# Mutating a nanobody against ribosomal protein bL17

The target was the bacterial large ribosomal subunit protein bL17: MRHKNTTKKLDREKAPRKAMLENLATSLVLYEKIVTTEAKAKTMKPLVEKLITRSKIKSVHNKQQLSQIVPDKKAVQKLLDVLGPRYKERAGGYTRIIKVGPRQGDGAKMVQIELV

The starting nanobody, numbered sequentially rather than by an antibody scheme, was: QVQLQESGGGLVQAGGSLRLSCTTSGFISSIEQMSWFRQAPGEEREFVGASNRKGGKTDYADSVKGRFTISRDNAKNTFYLQMNSLKTEDTAVYYCAAMVRLGSTIFGVVFGVYWGQGTQVTVSS

The predicted pose of the binder on its target:
């Protein structure tokens, strides 16, 4: 097979896409309101909501699970100390997506994704 | 932080004109794009138009193209929406929004948006 090392260096779409989504989720946790493409926001939304659900119970186990997805220690701590308690009484729907128009240049559909 | 204050809304007859202003303050050097949106009762917020910080292409929704013009006064940190040939369907709360750089990662710039409080435009027949 010719699926070579070149894919690992230049076009590792699966690994860079996962890392990109985890980084976007981390950014949303830290900033609580970010702008990205509509496609990325829709893809990252379930990831962020899963993180918030897990953060509702502050335990060593949950901290370890969050850290596997979110390498930023400040973001993990914010999930456990701030966001989990904030949404403790809410059963899902922790984010919303608001259209913010096309990006200049390439016309990509841009949205704001934010914590409610 | 970026603060936005809209003004200039009001009641106007169909066919008339109105100019909205959006004054920006705070960390305005982080602003990459200014936009106008509107929201009529019971509808989703709708894109109206945008202009980038460096004076690149302005962009307008089809429903307002040719009638609305975006401009700015950099000395006053003010972003304008000139609305001409107004129609009753232009009745809405108009919002300005600033897209700003929040930070950078290896995957590019992280952007955010700040919104104004909105200004009511009512177009009577």
């Amino acid at each position: 097979m010719r699926h070579k090392n070149t894919t690992k260096k230049l076009d590792r779409e699966k690994a860079p896409r996962k890392a990109m989504l985890e980084n976007l989720a981390t950014s949303l946790v830290l900033y609580e309101k970010i702008v990205t493409t509509e496609a990325k926001a829709k893809t990252m939304k379930p990831l962020v909501e899963k993180l918030i659900t897990r953060s509702k119970i502050k335990s060593v186990h949950n901290k370890q699970q969050l850290s596997q997805i979110v390498p930023d220690k400040k973001a993990v701590q914010k999930l456990l100390d701030v966001l989990g308690p904030r949404y403790k009484e809410r059963a899902g729907g922790y984010t919303r997506i608001i259209k913010v128009g096309p990006r200049q240049g390439d016309g990509a559909k841009m949205v704001q994704i934010e914590l409610v | 932080q970026v603060q936005l204050q809209e003004s200039g809304g009001g009641l106007v007859q169909a066919g008339g004109s109105l100019r909205l202003s959006c004054t920006t303050s705070g960390f305005i050097s982080s602003i990459e794009q200014m936009s106008w949106f509107r929201q009529a009762p019971g509808e989703e917020r709708e894109f109206v138009g945008a202009s980038n910080r460096k004076g690149g292409k302005t962009d307008y929704a089809d429903s307002v193209k040719g009638r609305f013009t975006i401009s700015r006064d950099n000395a006053k940190n003010t972003f304008y929406l000139q609305m001409n040939s107004l129609k009753t369907e232009d009745t809405a709360v108009y919002y300005c929004a600033a897209m700003v750089r929040l930070g950078s990662t290896i995957f590019g710039v992280v952007f955010g948006v700040y919104w104004g409080q909105g200004t009511q435009v009512t177009v009577s027949s």

All structures and outcomes here were computed predictions, and none was tested by experiment.

## Step 1: L102W

Our model estimated that L102W left binding essentially unchanged. In the binder's CDR3 loop, leucine had rested against target Y31, whereas tryptophan lay against target K33. The larger side chain seemed to trade one contact for another of similar value, and the starting design remained the current lead.

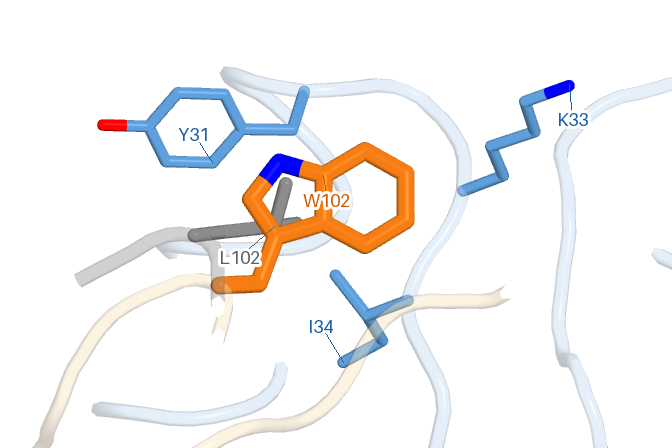
L102W is shown near target Y31, K33 and I34, with the old side chain gray, the new one orange and target residues blue. Only one of the repeated predictions is pictured each time, with dashes for its possible hydrogen bonds; a bond that most other predictions lack is treated as absent in the text.

## Step 2: F107L

The CDR3 mutation F107L was predicted to preserve affinity. Phenylalanine had covered the target's helical residues A19, M20 and N23, and leucine reached only the last two. Binder T105 let go of target N23, while binder V113 gained contacts with target V100 and Q112, perhaps compensating. F107 was retained.

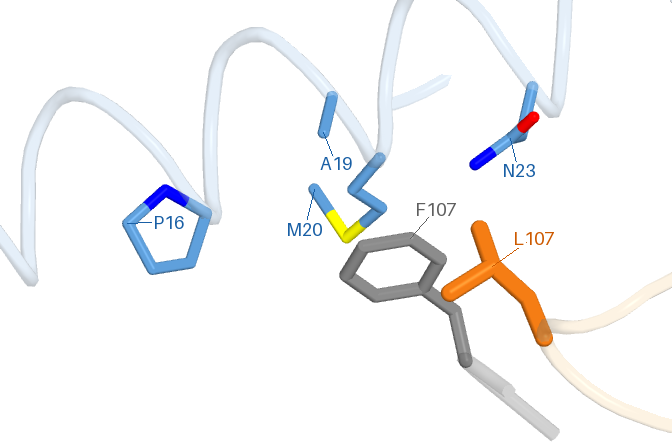
F107L is shown beside target P16, A19, M20 and N23.

## Step 3: V113P

V113P was expected to make the binder far less potent than the current lead. This CDR3 valine had sat against V35 and Q112 in the target's strands, and the proline variant could not be placed reliably. Proline restricts the backbone and lacks an amide hydrogen, so it may have distorted the loop. It was discarded.

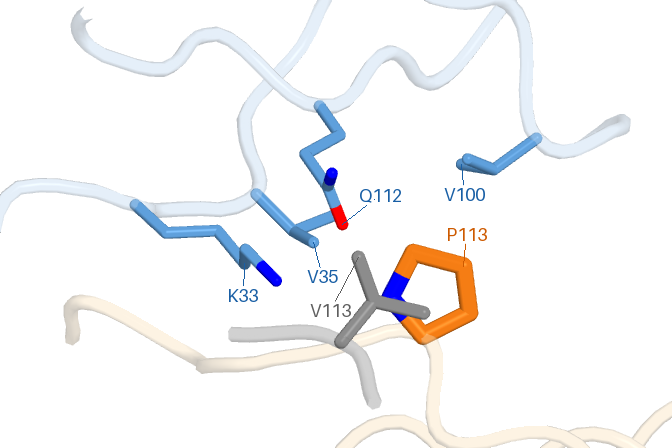
V113P is shown with target K33, V35, V100 and Q112.

## Step 4: E32Y

The computed outcome of E32Y was a large gain in binding. Glutamate at this CDR1 position had made no consistent contact. Tyrosine lay against target R103 and hydrogen-bonded to the backbone of target Q104, while binder Q33 and A50 gained contacts with the same patch. Aromatic rings pack well against arginine, which plausibly helped seat the loop. This variant became the current lead.

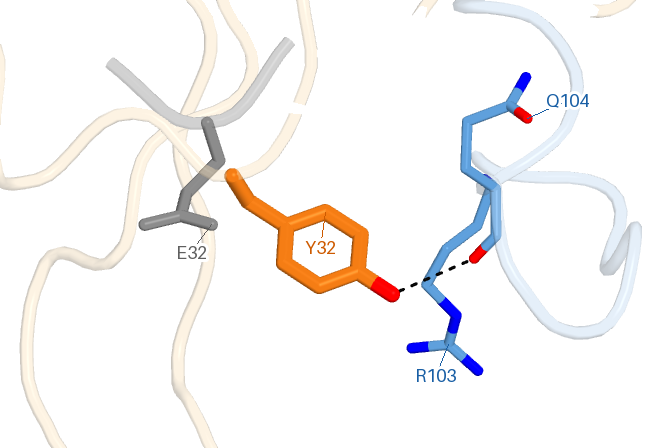
E32Y is shown beside target R103 and Q104.

## Step 5: D59L+F111P+V113I

For D59L+F111P+V113I, the prediction was weaker binding. In CDR2, L59 settled against target P102, which aspartate had only grazed. In CDR3, P111 kept a backbone hydrogen bond with target V35, and I113 added target V100. However, binder Y32 lost its hold on target R103 and Q104. That may explain the decline, though no single mutation could be blamed. All three were dropped.

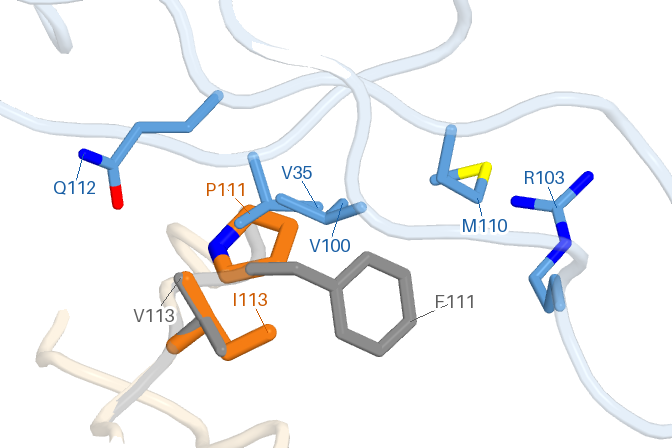
V113I and F111P are shown with target V35, V100, R103, M110 and Q112.

## Step 6: F111Y

The binder was changed by F111Y, and modelled binding was impaired. Tyrosine kept phenylalanine's packing and backbone hydrogen bond with target V35. Elsewhere, binder M99 gained target V100, but binder Y32 and Q33 came away from target R103, and Y32 lost its hydrogen bond. The added hydroxyl may have unsettled CDR1 in this particular design. F111 stayed.

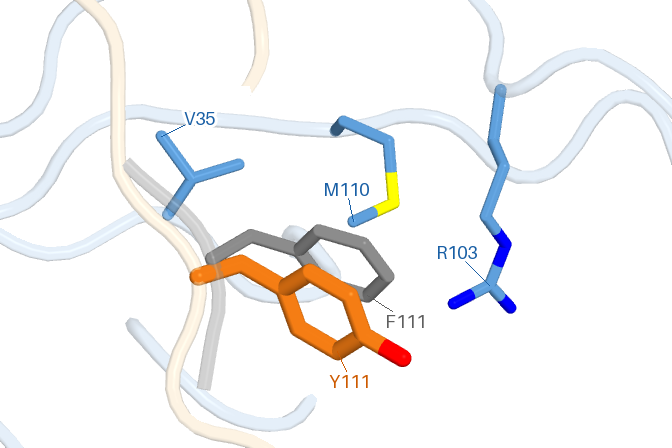
F111Y is shown near target V35, R103 and M110.

## Step 7: D59H+T105L+V110N

Our model estimated that D59H+T105L+V110N greatly diminished binding. Binder H59 gained a hydrogen bond to target Q104, but in CDR3, L105 lost threonine's bond to target N23. Binder V110 had nestled among target S27, Y31 and I34, whereas asparagine only brushed L24 and S27. A polar amide probably suited this largely hydrophobic patch poorly, although its effect was not isolated. The current lead stood.

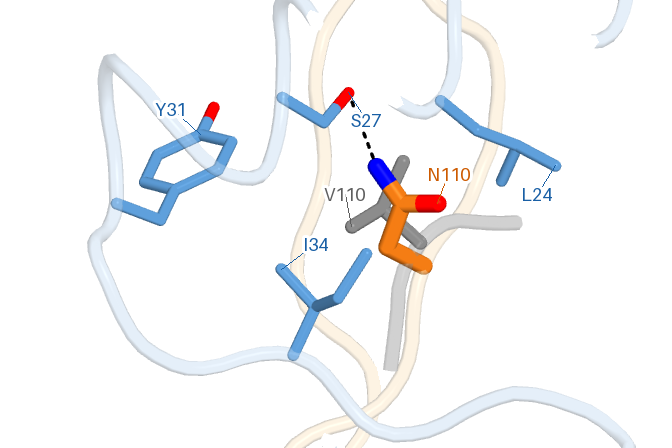
V110N is shown among target L24, S27, Y31 and I34.

## Step 8: V113T

V113T was predicted to be affinity-preserving. Threonine, which is branched like valine, kept the contact with target V35. It also hydrogen-bonded to target Q112 and, through its backbone, to target K33. New hydrogen bonds replace bonds to water, which may be why these brought no net benefit. The mutation was not adopted.

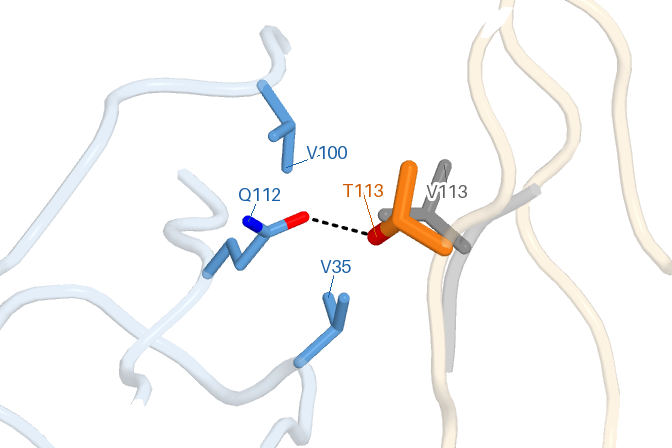
V113T is shown beside target V35, V100 and Q112.

## Step 9: Q33W

Q33W was expected to render the binder much less potent. This CDR1 glutamine had hydrogen-bonded to the backbone of target P102 and Q104 while lying against R103 and Q104. No dependable complex emerged with tryptophan, whose bulky ring presumably could neither fit the space nor reproduce both bonds. Q33 was kept.

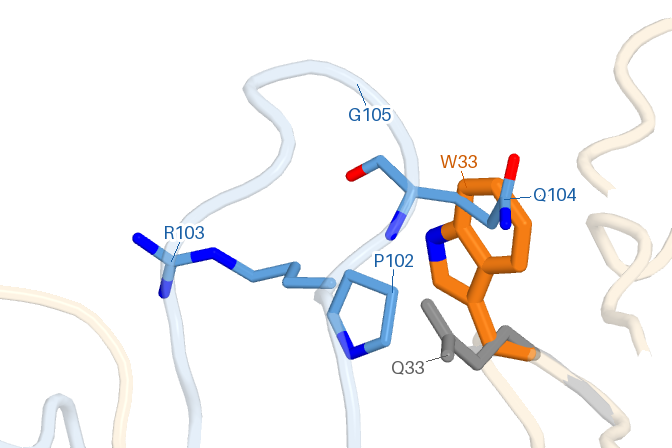
Q33W is shown laid onto the earlier design's pose, near target P102, R103, Q104 and G105.

## Step 10: G112V

The computed outcome of G112V was a loss of binding. The CDR3 glycine had skimmed target V35, and valine made only glancing contact with target K33 and V35. These contacts did not explain the decline, and the mutation was set aside.

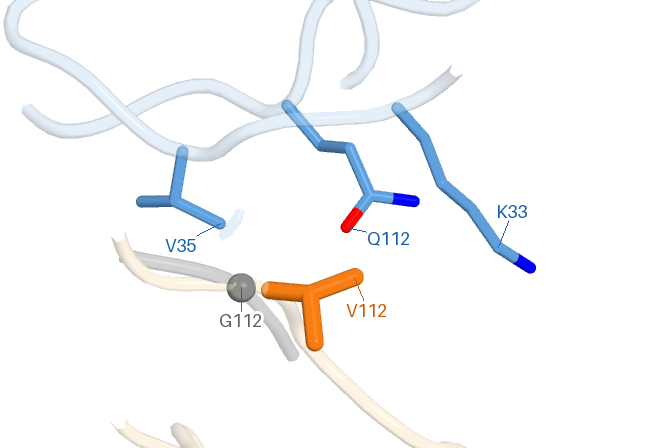
G112V is shown with target K33, V35 and Q112.

## Step 11: T105R

For T105R, the prediction was no real difference. Arginine gave up threonine's hydrogen bond to target N23 and found no lasting partner. Binder F107 and V110 also shed some packing, while the backbone of binder G103 bonded to target Y31. The N23 bond therefore appeared dispensable, but the current lead was unchanged.

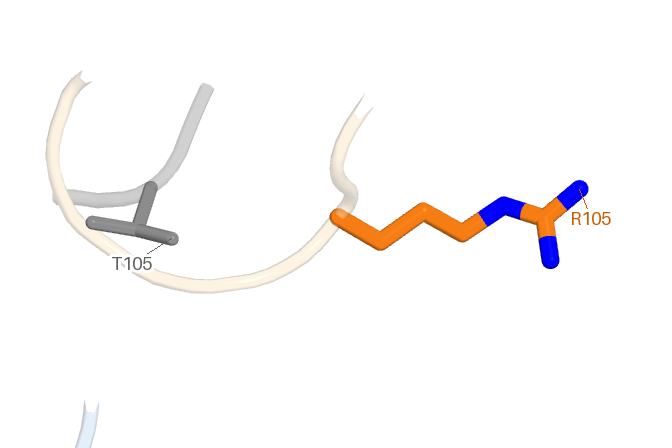
T105R is shown with the old binder laid onto the new pose and no target residue close enough to draw.

## Step 12: K57S+G103R+V110I

The binder received K57S+G103R+V110I, and modelled binding was enhanced. In CDR2, S57 hydrogen-bonded to target Q104, which lysine had hardly reached. In CDR3, the binder's new R103 lightly touched target N23, S27 and Y31, while I110 kept target S27 and I34 but left Y31. Binder T105 lost its bond to N23. The serine bond may have helped, but the credit could not be divided. All three mutations joined E32Y in the current lead.

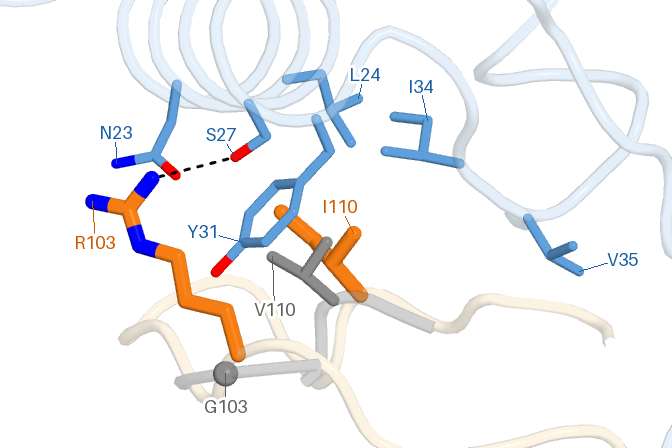
V110I and G103R are shown near target N23, L24, S27, Y31 and I34.

## Step 13: F111Y

Our model estimated that F111Y, made on the updated lead, did not appreciably change binding. Both rings contacted target V35, R103 and M110, and the backbone bond to V35 persisted. Unlike in step 6, the CDR1 contacts survived, suggesting that the hydroxyl's cost depended on the surrounding design. F111 was retained.

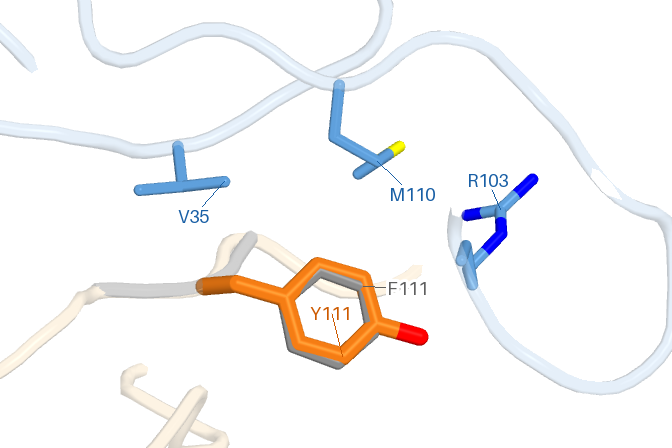
F111Y is shown beside target V35, R103 and M110.

## Step 14: Y32F

Y32F was predicted to maintain affinity. Phenylalanine stayed against target R103 without tyrosine's hydrogen bond to the Q104 backbone, and binder F37 lost contact with target G101. Removing only the hydroxyl was informative, since it implied that the ring had supplied most of the gain in step 4. The current lead kept Y32.

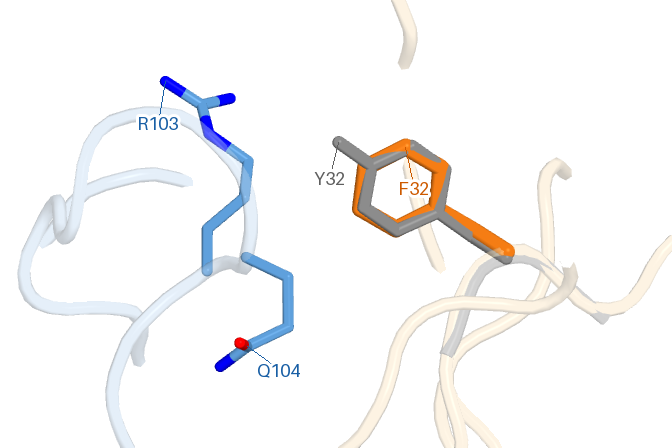
Y32F is shown with target R103 and Q104.

## Step 15: A50L+G112M+V113I

A50L+G112M+V113I was expected to make the binder more potent. In CDR2, L50 added target P102 to alanine's contact with Q104. Binder M112 reached target Y31, which neither glycine nor valine had done, and I113 spanned target V35 and V100. Binder Y32 now bonded to target Q104 through its own backbone, while S57 lost its bond there.

Broader hydrophobic packing was a likely reason for the gain, though it belonged to the set as a whole, and V113I had also appeared in the unfavorable step 5. All three were carried forward.

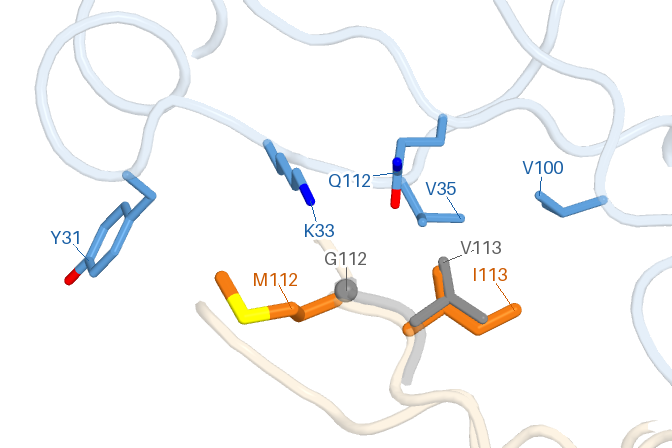
V113I and G112M are shown near target Y31, K33, V35, V100 and Q112.

## Step 16: F111V

The computed outcome of F111V was reduced binding. Valine preserved the packing and backbone bond with target V35 but fell short of target M110. Other CDR3 contacts shifted, with binder F107 moving from target P16 and A19 to T26 and L30. The ring at 111 may have helped position the loop, and it was kept.

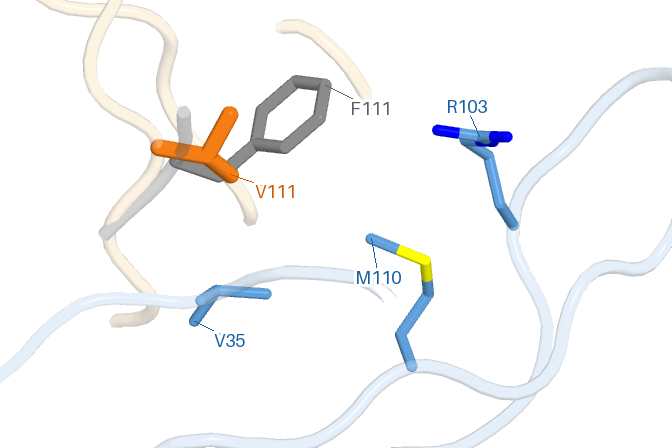
F111V is shown with target V35, R103 and M110.

## Step 17: F107Y+F111Y+I113A

For F107Y+F111Y+I113A, the prediction was poorer binding. Both tyrosines retained the contacts of the phenylalanines, and Y111 added target R103. Binder A113, however, only grazed target V35 and Q112, where isoleucine had pressed against V35 and V100. Binder M99 also lost V35. The shorter side chain at 113 was the likeliest cause, although it was never tested alone. The current lead stood.

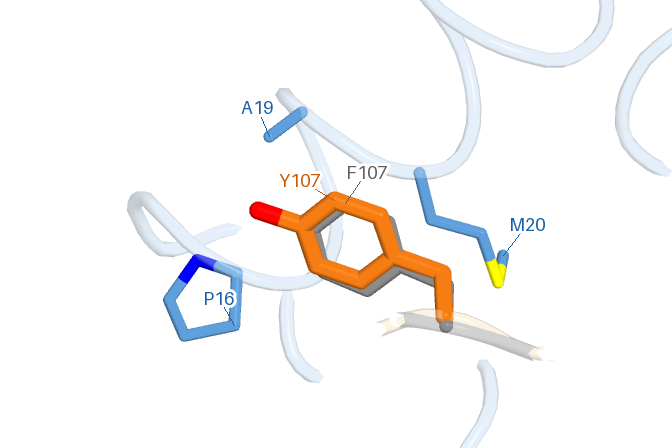
F107Y is shown beside target P16, A19 and M20.

## The resulting design: E32Y+A50L+K57S+G103R+V110I+G112M+V113I

The best design overall came from step 15. Its interface was modelled with confidence, and it was predicted to bind far better than the start.

Its sequence was: QVQLQESGGGLVQAGGSLRLSCTTSGFISSIYQMSWFRQAPGEEREFVGLSNRKGGSTDYADSVKGRFTISRDNAKNTFYLQMNSLKTEDTAVYYCAAMVRLRSTIFGVIFMIYWGQGTQVTVSS

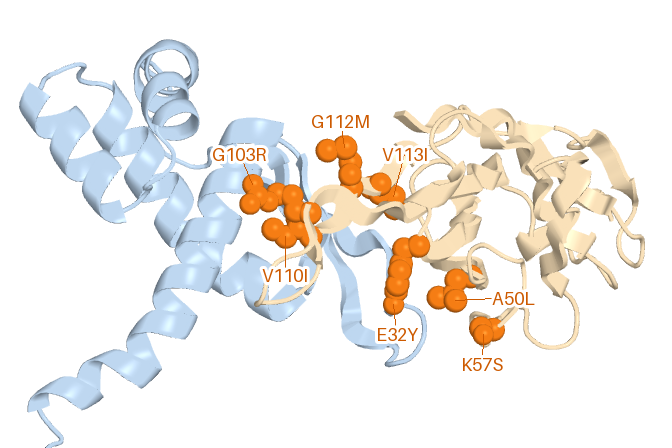
The final complex is shown with the target pale blue, the binder pale orange and the side chains that differ from the start as orange spheres.

## What the predictions favored

Around target P102, R103 and Q104, the predictions favored an aromatic ring at binder position 32, either tyrosine or phenylalanine, beside a glutamine at 33 that bonded to the target backbone. Binder L50 and framework residues F37 and F47 extended this surface toward target V100.

Around target V35, they favored a backbone hydrogen bond and an aromatic side chain at binder 111, most dependably phenylalanine, with a branched residue such as valine, threonine or isoleucine at 113. The target's helical surface was met by hydrophobic binder residues L102, F107, I110 and M112, although the last two were introduced only in combinations. Binder positions 102, 105 and 107 tolerated the single substitutions tried.

The binder changes to avoid, according to these predictions, were tryptophan at 33, proline at 113, and valine at 111 or 112. With less certainty, because they came with other mutations, the same held for asparagine at 110, proline at 111 and alanine at 113.